Q: The target is the helix-turn-helix protein from Jatrophihabitans, possibly one domain of it, and the binder is a nanobody. Both are numbered sequentially along the chains shown.
Target sequence: MQMRVRDLAALTAYVRLLGVSQRRLAGDAGVGHATVNHLLSGRRRHCSAETAAAIERALGCPSGLFFEPVDPVEARVLATRRVTR
Starting nanobody, the first reference: QVQLQESGGGLVQAGGSLRLSCAASGSDVSRSARGWYRQAPGKEREFVATINSGGDTLYADSVKGRFTISRDNAKNTVYLQMNSLKPEDTAVYYCAVNIRDRRPGTPAKLYWGQGTQVTVSS

Modelled complex:
């Protein structure tokens, strides 16, 4: 299942509010530093459900606060873009 | 172990105000982010506000300008001042604390209070 960032500004503000570095967040989540950097910079808006859950656990926030499921229509568009480009 | 106790809920008319309190006991929460969430009947728990140890705040868009979160570290307590209340603010309000281990590689822990009912009549 693909997940997307609900609100990038809210996510980045929350990370800043916690005072946690991207490197520390990535380590706590067990994901690559580049993944965290790309999600927080807006370079990348989507990730796996596993990655989203790991980041939210590392942030210590409720499940679903910063990531939401990609609806079926959007998922088909993302898959089509990947194939055509 | 963290124990959180909300208070200050009640029944209020639309346009009114309430102040919620959340006292913490049984742990050192002075360096931790504290927050408020709410859950209306039949809905998922939603974010309301959070405040860090330095006093920086973040609010849900639905409450910006109406709600103010603050903290008193000496009393180990956070507050939620709710002004210009609307019927759609009716919910059980929960306080929470985000506790992070100093050691890297450990997920943060989120602790919840028991909740306090806020009812806003039209």
């Amino acid at each position: 299942m693909q997940m997307r960032v609900r609100d990038l500004a809210a996510l980045t503000a929350y990370v800043r509010l916690l005072g946690v570095s991207q490197r520390r967040l990535a380590g706590d989540a067990g994901v690559g530093h580049a993944t965290v950097n790309h999600l927080l910079s807006g370079r990348r808006r989507h990730c796996s459900a596993e990655t989203a859950a790991a980041i939210e656990r590392a942030l210590g926030c409720p499940s679903g606060l910063f990531f939401e499921p990609v609806d079926p229509v959007e998922a088909r568009v993302l898959a089509t873009r990947r194939v055509t480009r | 172990q963290v124990q959180l106790q909300e208070s200050g809920g009640g029944l209020v008319q639309a346009g009114g105000s309430l102040r919620l309190s959340c006292a913490a006991s049984g742990s050192d929460v002075s360096r931790s982010a504290r927050g408020w969430y709410r859950q209306a009947p039949g809905k998922e728990r939603e974010f309301v506000a959070t405040i860090n140890s330095g006093g920086d705040t973040l609010y849900a868009d639905s409450v910006k300008g109406r709600f103010t979160i603050s903290r008193d570290n000496a009393k180990n307590t956070v507050y939620l001042q709710m002004n210009s209340l609307k019927p759609e603010d009716t919910a059980v309000y929960y306080c929470a604390v985000n506790i992070r281990d100093r050691r890297p590689g450990t997920p943060a822990k989120l602790y919840w209070g028991q909740g306090t009912q806020v009812t806003v009549s039209s």
Structures and outcomes alike are computed, and no experiment has confirmed any of them. Take L58Y and L110K together. Leu58, in CDR2, packs on the target's Tyr14; Leu110, late in CDR3, packs on the target's Cys61 and Pro62. How does the pair change affinity for the target?

A: It probably lowers it, by a large margin. The model can't settle on a placement for this variant, so there are no new contacts to read. One likely reason is that Lys110 brings a charge to a spot where an apolar side chain was packing. The pair doesn't show how much Tyr58 contributes. The reference stays as it was.

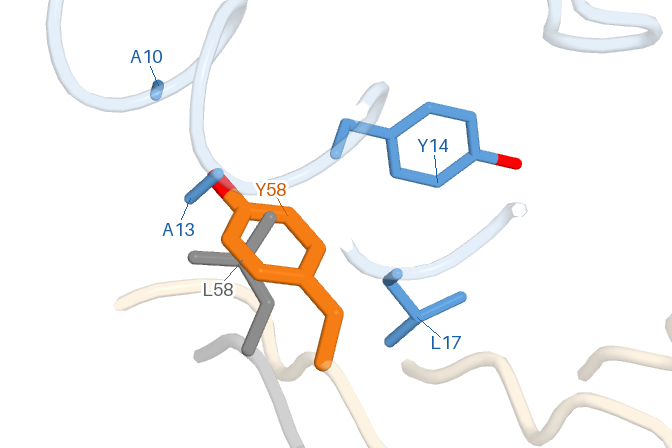
Close-up of L58Y beside the target's Ala10, Ala13, Tyr14 and Leu17, with the old side chain in gray, the new one in orange and the target's residues in blue. Each close-up shows one of several predicted models, with close polar atoms joined by dashes; some don't hold up in repeat predictions, and the text doesn't count them.

Q: Now I51E with L58F, both in CDR2. Ile51 only grazes the target's Leu17, while Leu58 packs on Tyr14. Tell me whether the variant gains or loses affinity for the target.

A: It is predicted to lose affinity, and heavily. Again the predicted complex is too uncertain to give contacts. Glu51 would put a negative charge next to apolar Leu17, which may be part of the trouble, but the two changes can't be separated here. The reference is unchanged.

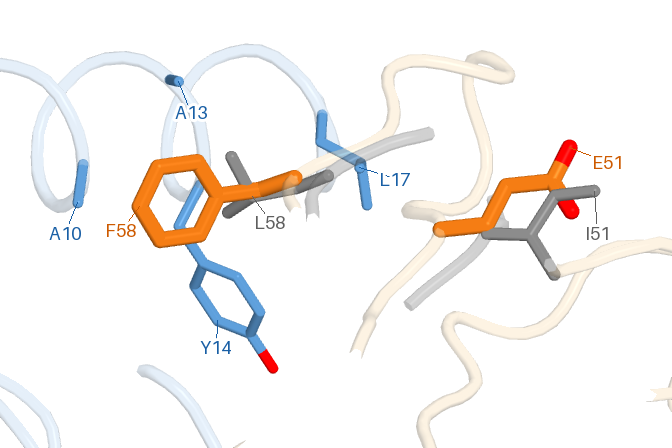
Close-up of L58F and I51E, laid onto the earlier design's pose, with the target's Ala10, Ala13, Tyr14 and Leu17.

Q: Next, P107R and A108E in CDR3. Pro107 packs on the target's Arg57, and Ala108 shares a backbone-to-backbone hydrogen bond with the same residue. Does binding survive the two changes intact?

A: No, the prediction is that it weakens greatly, with no reliable arrangement at the interface. Arg107 would carry a positive charge toward the target's Arg57, also positive, so repulsion is a plausible cause. What Glu108 adds is unclear. Neither change is kept.

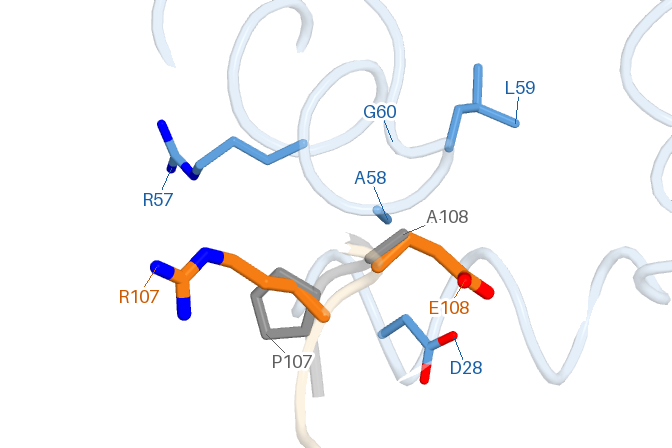
Close-up of A108E and P107R, laid onto the earlier design's pose, with the target's Asp28, Arg57, Ala58, Leu59 and Gly60.

Q: Consider L58F with A108G. The old Leu58 packs on the target's Tyr14, and the old Ala108 holds that backbone bond with Arg57. How does this design change affinity?

A: It probably lowers it a great deal. The model finds no dependable pose, and the contacts don't explain why. Both replacements are uncharged, so charge is not the issue; the change in side-chain size at either position could matter. The reference carries on without them.

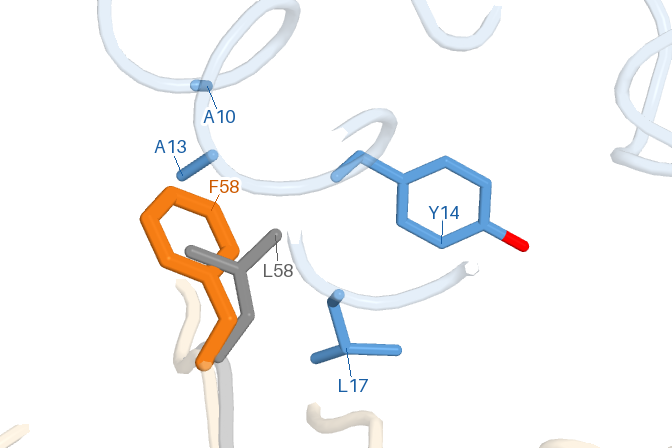
Close-up of L58F, laid onto the earlier design's pose, with the target's Ala10, Ala13, Tyr14 and Leu17.

Q: A33D and A108Y come next. Ala33, in CDR1, lightly touches the target's Leu17 and Leu18; Ala108 is bonded through its backbone to Arg57. Tell me whether this variant gains or loses affinity.

A: It loses affinity, and by a lot, according to the prediction. No trustworthy contacts come with it. Asp33 would set a negative charge against two leucines, a poor match in polarity, though Tyr108 may be just as much to blame. The reference holds.

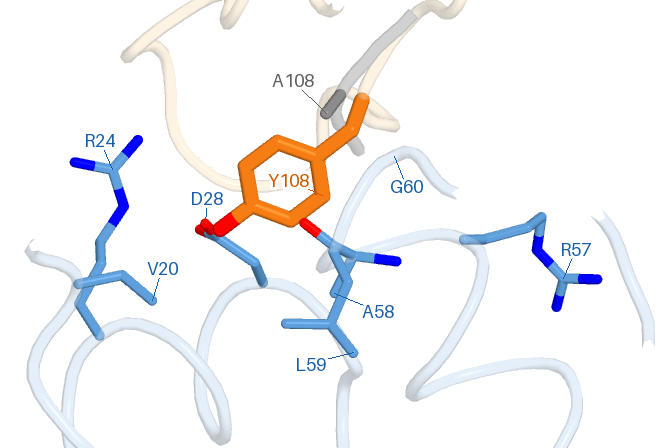
Close-up of A108Y, laid onto the earlier design's pose, with the target's Val20, Arg24, Asp28, Arg57, Ala58, Leu59 and Gly60.

Q: What about G105S and A108D, both in CDR3? The backbone of Gly105 hydrogen-bonds to the target's Asp28, and Ala108 has its backbone bond with Arg57. Does binding survive intact?

A: No, it is expected to weaken severely, and the variant's position on the target is left unresolved. Charge alone doesn't explain this: Asp108 is negative and the nearby Arg57 is positive, which should attract. The cause stays open, and both changes are dropped.

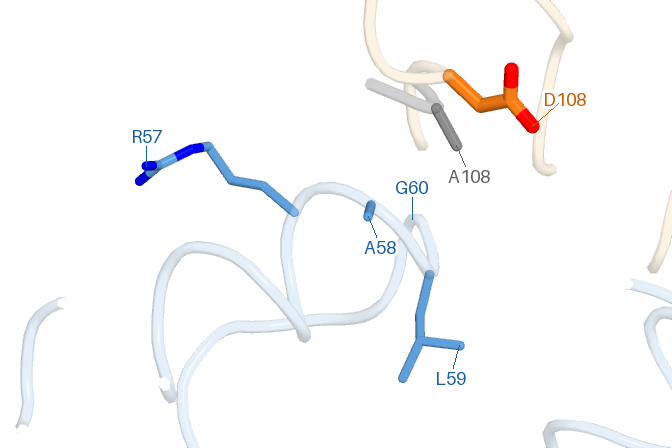
Close-up of A108D, laid onto the earlier design's pose, with the target's Arg57, Ala58, Leu59 and Gly60.

Q: Now two tryptophans, A33W in CDR1 and R102W in CDR3. Ala33 brushes the target's Leu17 and Leu18, and Arg102 brushes Arg24. How does the pair change affinity for the target?

A: It probably lowers it sharply. The model doesn't commit to a pose. Size is a reasonable suspect, since Trp33 is far larger than the alanine it replaces and may not fit against the helix. Trp102 can't be judged separately. The reference remains.

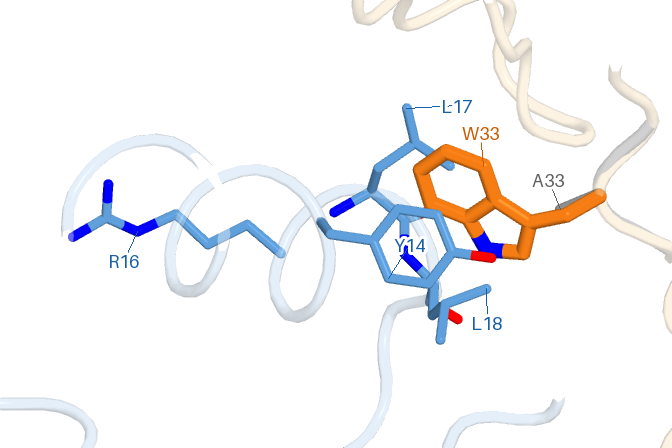
Close-up of A33W, laid onto the earlier design's pose, with the target's Tyr14, Arg16, Leu17 and Leu18.

Q: Here is a single change, L58E. Leu58 packs on the target's Tyr14. Tell me whether the variant gains or loses affinity.

A: It is predicted to lose affinity, again by a wide margin, and no clear complex emerges. With only one change, the result belongs to position 58. A negative charge has replaced an apolar side chain that packs on an aromatic ring, and that loss of apolar contact is the likely reason. Leu58 stays.

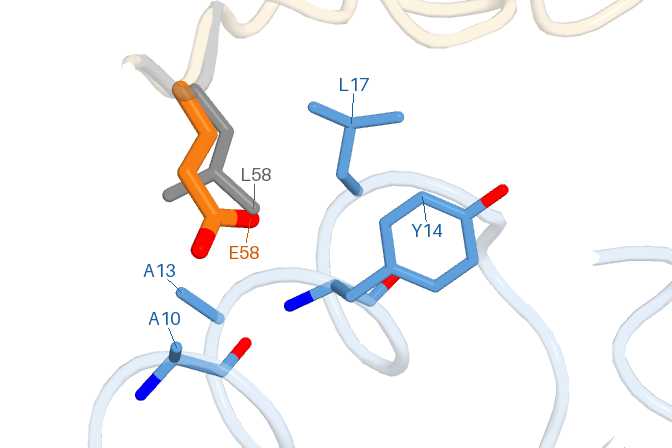
Close-up of L58E, laid onto the earlier design's pose, with the target's Ala10, Ala13, Tyr14 and Leu17.

Q: Staying in CDR2, take D56E and T57L. Both old residues make only slight contact with the target's Leu17. Does binding survive these changes intact?

A: Yes, it is predicted to stay about the same. Glu56 and Leu57 touch Leu17 as lightly as before. Elsewhere, the binder's Tyr37 gains a hydrogen bond to the target's Tyr14, while Thr50 stops packing on that residue. Changes at the rim of the contact probably have little to alter. With no gain, the reference is kept.

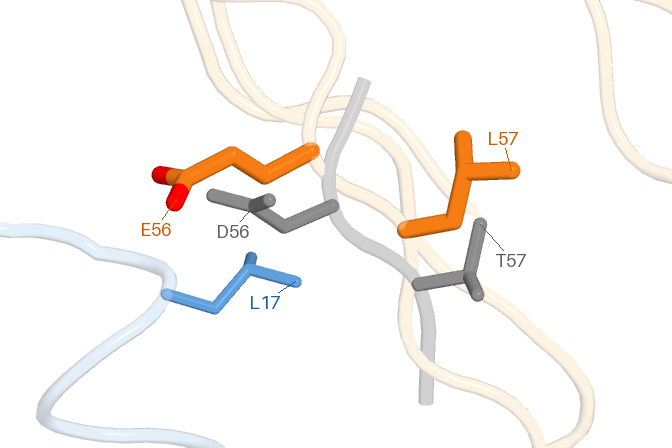
Close-up of D56E and T57L with the target's Leu17.

Q: T106N and A108K, in CDR3. Thr106 lightly touches the target's Asp28, and Ala108 is bonded through its backbone to Arg57. How do they change affinity?

A: They probably lower it by a large amount, and the interface can't be read with confidence. Lys108 would sit near the positively charged Arg57, so like charges may repel. That can't be the whole story at 108, because the designs with Asp or Glu there also fare badly. The reference is untouched.

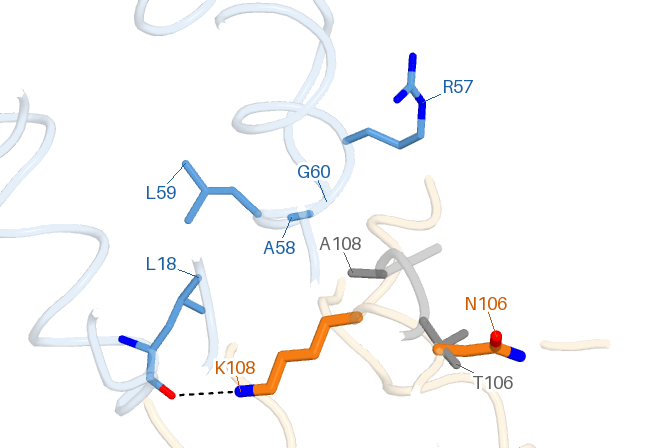
Close-up of A108K and T106N with the target's Leu18, Arg57, Ala58, Leu59 and Gly60.

Q: G105N, alone. The backbone of Gly105 hydrogen-bonds to the target's Asp28. Tell me whether this variant gains or loses affinity for the target.

A: It is predicted to gain affinity, clearly. Asn105 keeps the backbone bond to Asp28 and now also packs on the target's Gly27. Glycine has no side chain to offer, so the added contact is the likely benefit. G105N is carried forward, and this design becomes the reference.

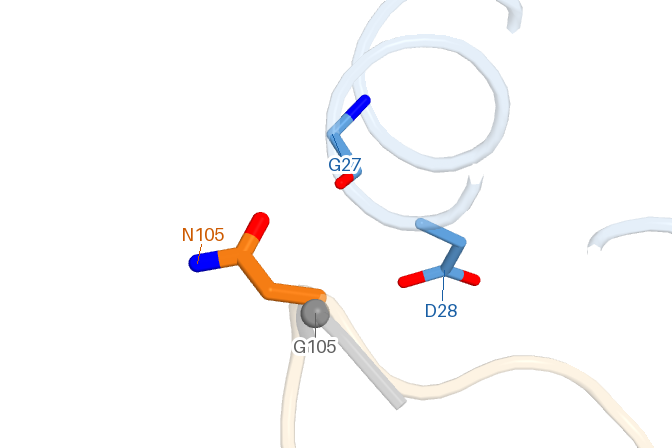
Close-up of G105N with the target's Gly27 and Asp28.

Q: On that new reference, L58I. Leu58 now packs on the target's Ala13 as well as Tyr14. Does binding survive the change intact?

A: No, it is predicted to weaken, though not as drastically as with L58E. Ile58 packs on Ala13 and Leu17 but no longer on Tyr14. Isoleucine has the same size and polarity as leucine, so the different shape, with its lost contact on Tyr14, is probably what costs. Leu58 is retained.

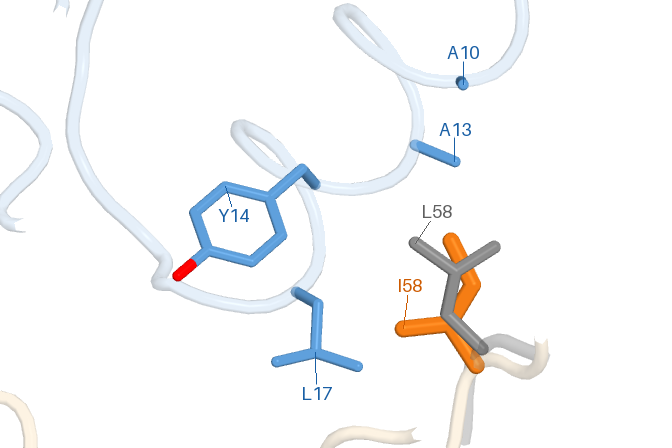
Close-up of L58I with the target's Ala10, Ala13, Tyr14 and Leu17.

Q: A108Y returns, this time without a partner. In the current reference, Ala108 shares its backbone-to-backbone hydrogen bond with the target's Ala58. How does the change affect affinity?

A: It probably lowers it greatly. Tyr108 packs on the target's Leu18, and the binder's Leu58 gains contact with Leu17. Yet Asn98 loses its bond to the backbone of Gly60, Arg100 its bond to the backbone of Ala58, and the backbone of Asp101 its bond to Arg24. Tyrosine's bulk likely displaces these neighbors. Ala108 stays for now.

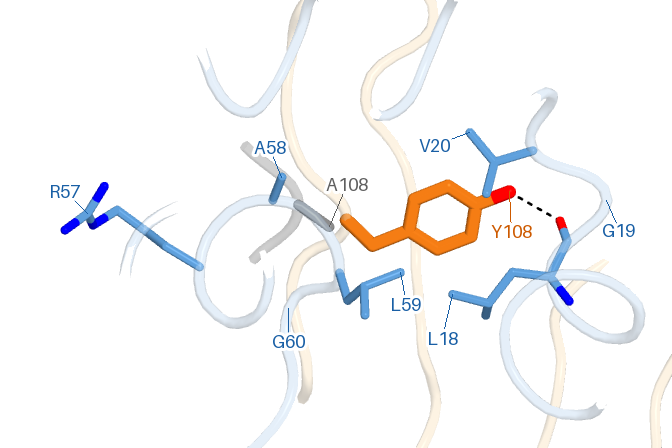
Close-up of A108Y with the target's Leu18, Gly19, Val20, Arg57, Ala58, Leu59 and Gly60.

Q: L58E again, now beside Asn105. Leu58 packs on the target's Ala13 and Tyr14. Tell me whether the variant gains or loses affinity.

A: It loses affinity by a wide margin in this prediction too, and its pose is not dependable. The same inference applies: a charged side chain is a poor substitute for leucine against Ala13 and Tyr14. The reference doesn't change.

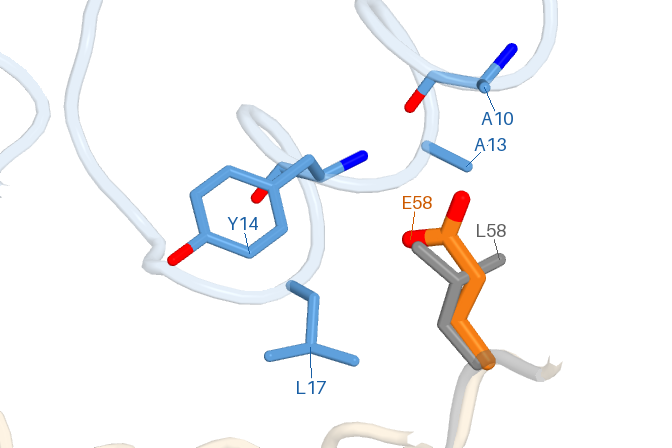
Close-up of L58E, laid onto the earlier design's pose, with the target's Ala10, Ala13, Tyr14 and Leu17.

Q: Two aromatics next, L58F in CDR2 and N98Y in CDR3. Leu58 packs on the target's Ala13 and Tyr14; the side chain of Asn98 hydrogen-bonds to the backbone of Leu59 and Gly60. Does binding survive intact?

A: No, it is expected to weaken strongly, despite some new contacts. Phe58 packs on the target's Ala10 and Tyr14, while Tyr98 hydrogen-bonds to Tyr14 and packs on Leu18. Phe47 also reaches Tyr14, and the backbone of Thr106 bonds to Arg24. But Thr50 leaves Tyr14, and Arg100 loses its salt bridge with Asp28, a probable part of the cost. Both changes are set aside.

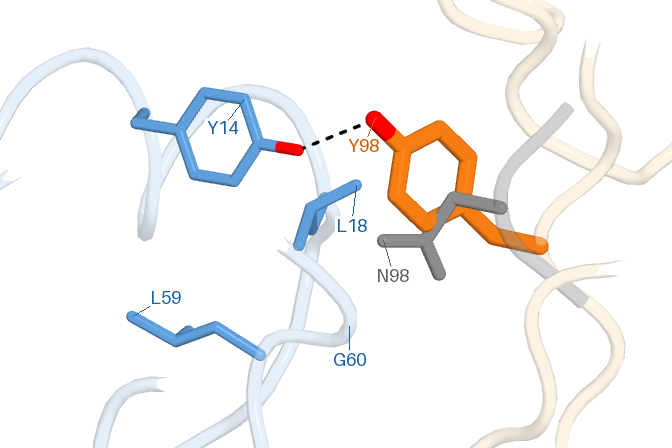
Close-up of N98Y with the target's Tyr14, Leu18, Leu59 and Gly60.

Q: N98T with A108P, both in CDR3. Asn98 bonds to the backbone of Leu59 and Gly60, and Ala108 has its backbone bond with Ala58. How does this pair change affinity for the target?

A: It probably raises it, plainly. Thr98 keeps a side-chain bond to the backbone of Gly60 and packs there, though the bond to Leu59 goes. Pro108 packs on Ala58 in place of the backbone bond. The binder's Arg100 is also no longer crowded against the target's Arg24, and less repulsion between like charges may help. The two changes can't be ranked against each other, and both enter the new reference.

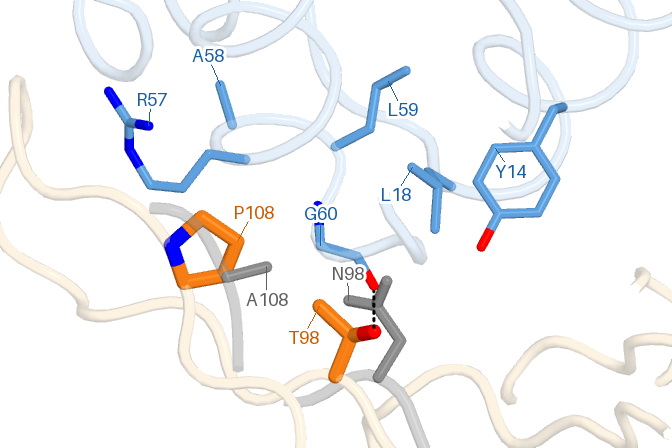
Close-up of N98T and A108P with the target's Tyr14, Leu18, Arg57, Ala58, Leu59 and Gly60.

Q: R100F and R102K. Arg100 packs on the target's Arg24, forms a salt bridge with Asp28 and bonds to the backbone of Ala58; Arg102 barely reaches Arg24. Tell me whether affinity rises or falls.

A: Neither; it is predicted to be about the same. Phe100 packs on the target's Leu18 and Val20 instead, and Lys102 makes no lasting contact. The new apolar packing perhaps makes up for the lost salt bridge and hydrogen bond. The reference keeps both arginines.

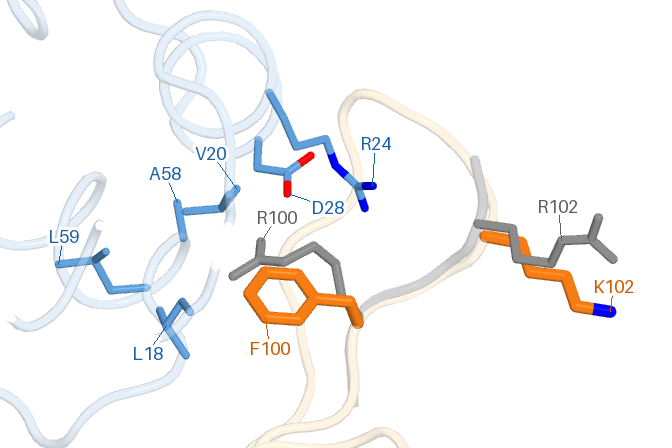
Close-up of R100F and R102K with the target's Leu18, Val20, Arg24, Asp28, Ala58 and Leu59.

Q: T57G in CDR2 with P104Q in CDR3. Thr57 makes slight contact with the target's Leu17, and Pro104 with Arg24 and Asp28. Does binding survive these intact?

A: No, it is predicted to weaken by a large amount. Gly57 still grazes Leu17, but Gln104 has no steady contact. The backbones of Asp101 and Arg103 lose their bonds to Arg24, and Asn105 no longer packs on Gly27. Those losses likely account for much of the drop. They lie in CDR3, which hints at position 104 without proving it. The reference stands.

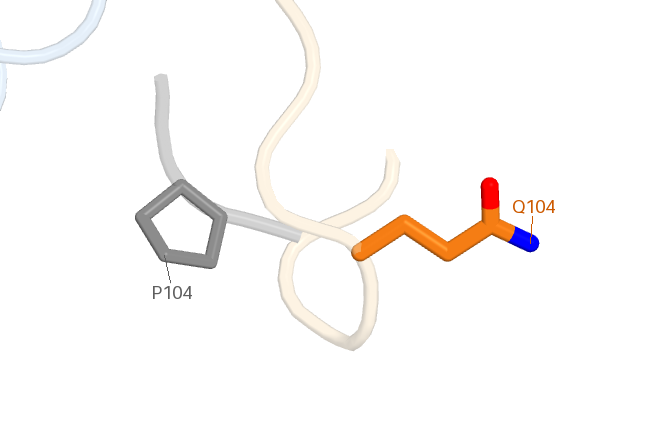
Close-up of P104Q, with the old binder laid onto the new pose and no target residue close enough to be drawn.

Q: R34M in CDR1 and T106I in CDR3. Arg34 has no steady contact with the target, and the backbone of Thr106 hydrogen-bonds to Asp28. How do they change affinity?

A: They probably raise it, plainly. Met34 still doesn't touch the target, and the backbone of Ile106 keeps the bond to Asp28. The contacts therefore don't explain the gain, and neither change can be credited alone. Both are carried forward.

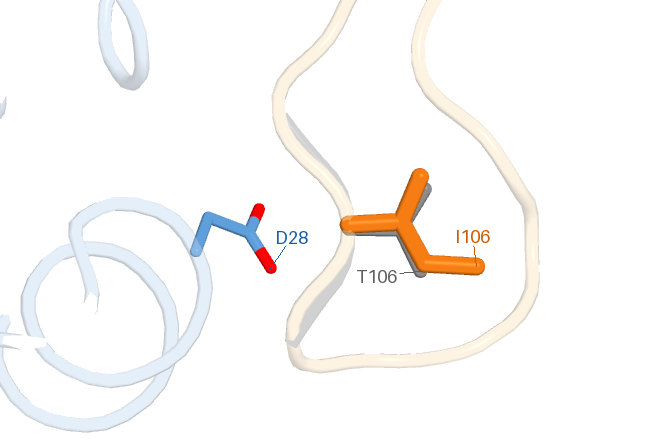
Close-up of T106I with the target's Asp28.

Q: Which design is the best overall, then?

A: The last one, which carries R34M, N98T, G105N, T106I and A108P. It is predicted to bind far better than the starting design, and the model is confident of its interface.
Final design: QVQLQESGGGLVQAGGSLRLSCAASGSDVSRSAMGWYRQAPGKEREFVATINSGGDTLYADSVKGRFTISRDNAKNTVYLQMNSLKPEDTAVYYCAVTIRDRRPNIPPKLYWGQGTQVTVSS

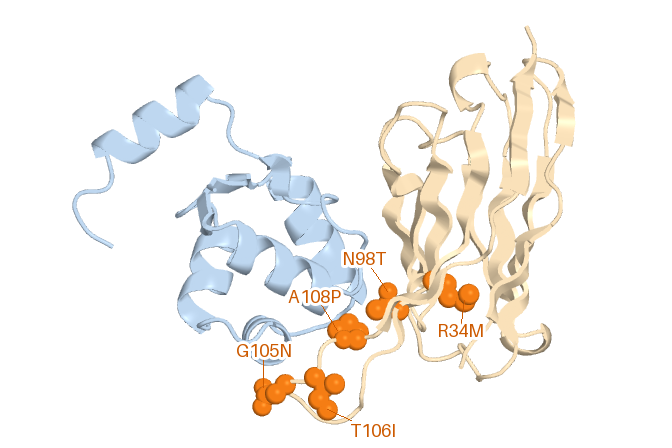
The whole final complex, with the target in pale blue, the binder in pale orange and the side chains that differ from the start as orange spheres.

Q: What does this target want from a binder?

A: The predictions favor an apolar CDR2 contact and a compact CDR3 that keeps its hydrogen bonds. Position 58 wants leucine, against the target's Ala13 and Tyr14. Glutamate is far worse there and isoleucine worse, each on its own; phenylalanine and tyrosine appear only in pairs that fail.

In CDR3, position 105 favors asparagine, which adds packing on Gly27 to the backbone bond with Asp28. Position 98 seems to suit a short polar side chain that can bond to the backbone of Gly60. Position 108 wants something compact: tyrosine alone is far worse, while proline belongs to an improved pair. Glycine and charged residues fail there too, but always with a partner. Position 100 can apparently work either through arginine's salt bridge with Asp28 or through phenylalanine's apolar packing, though that swap was tried only alongside R102K.

Other advice is more tentative, because it rests on paired changes. Keep position 110 apolar against Cys61 and Pro62, keep prolines at 104 and 107, and avoid charge at 51 and either charge or great bulk at 33. Tyr37, Phe47, Thr50, Asn52 and Trp112 also line the predicted interface, but no change tests them, so keeping them is simply the cautious choice.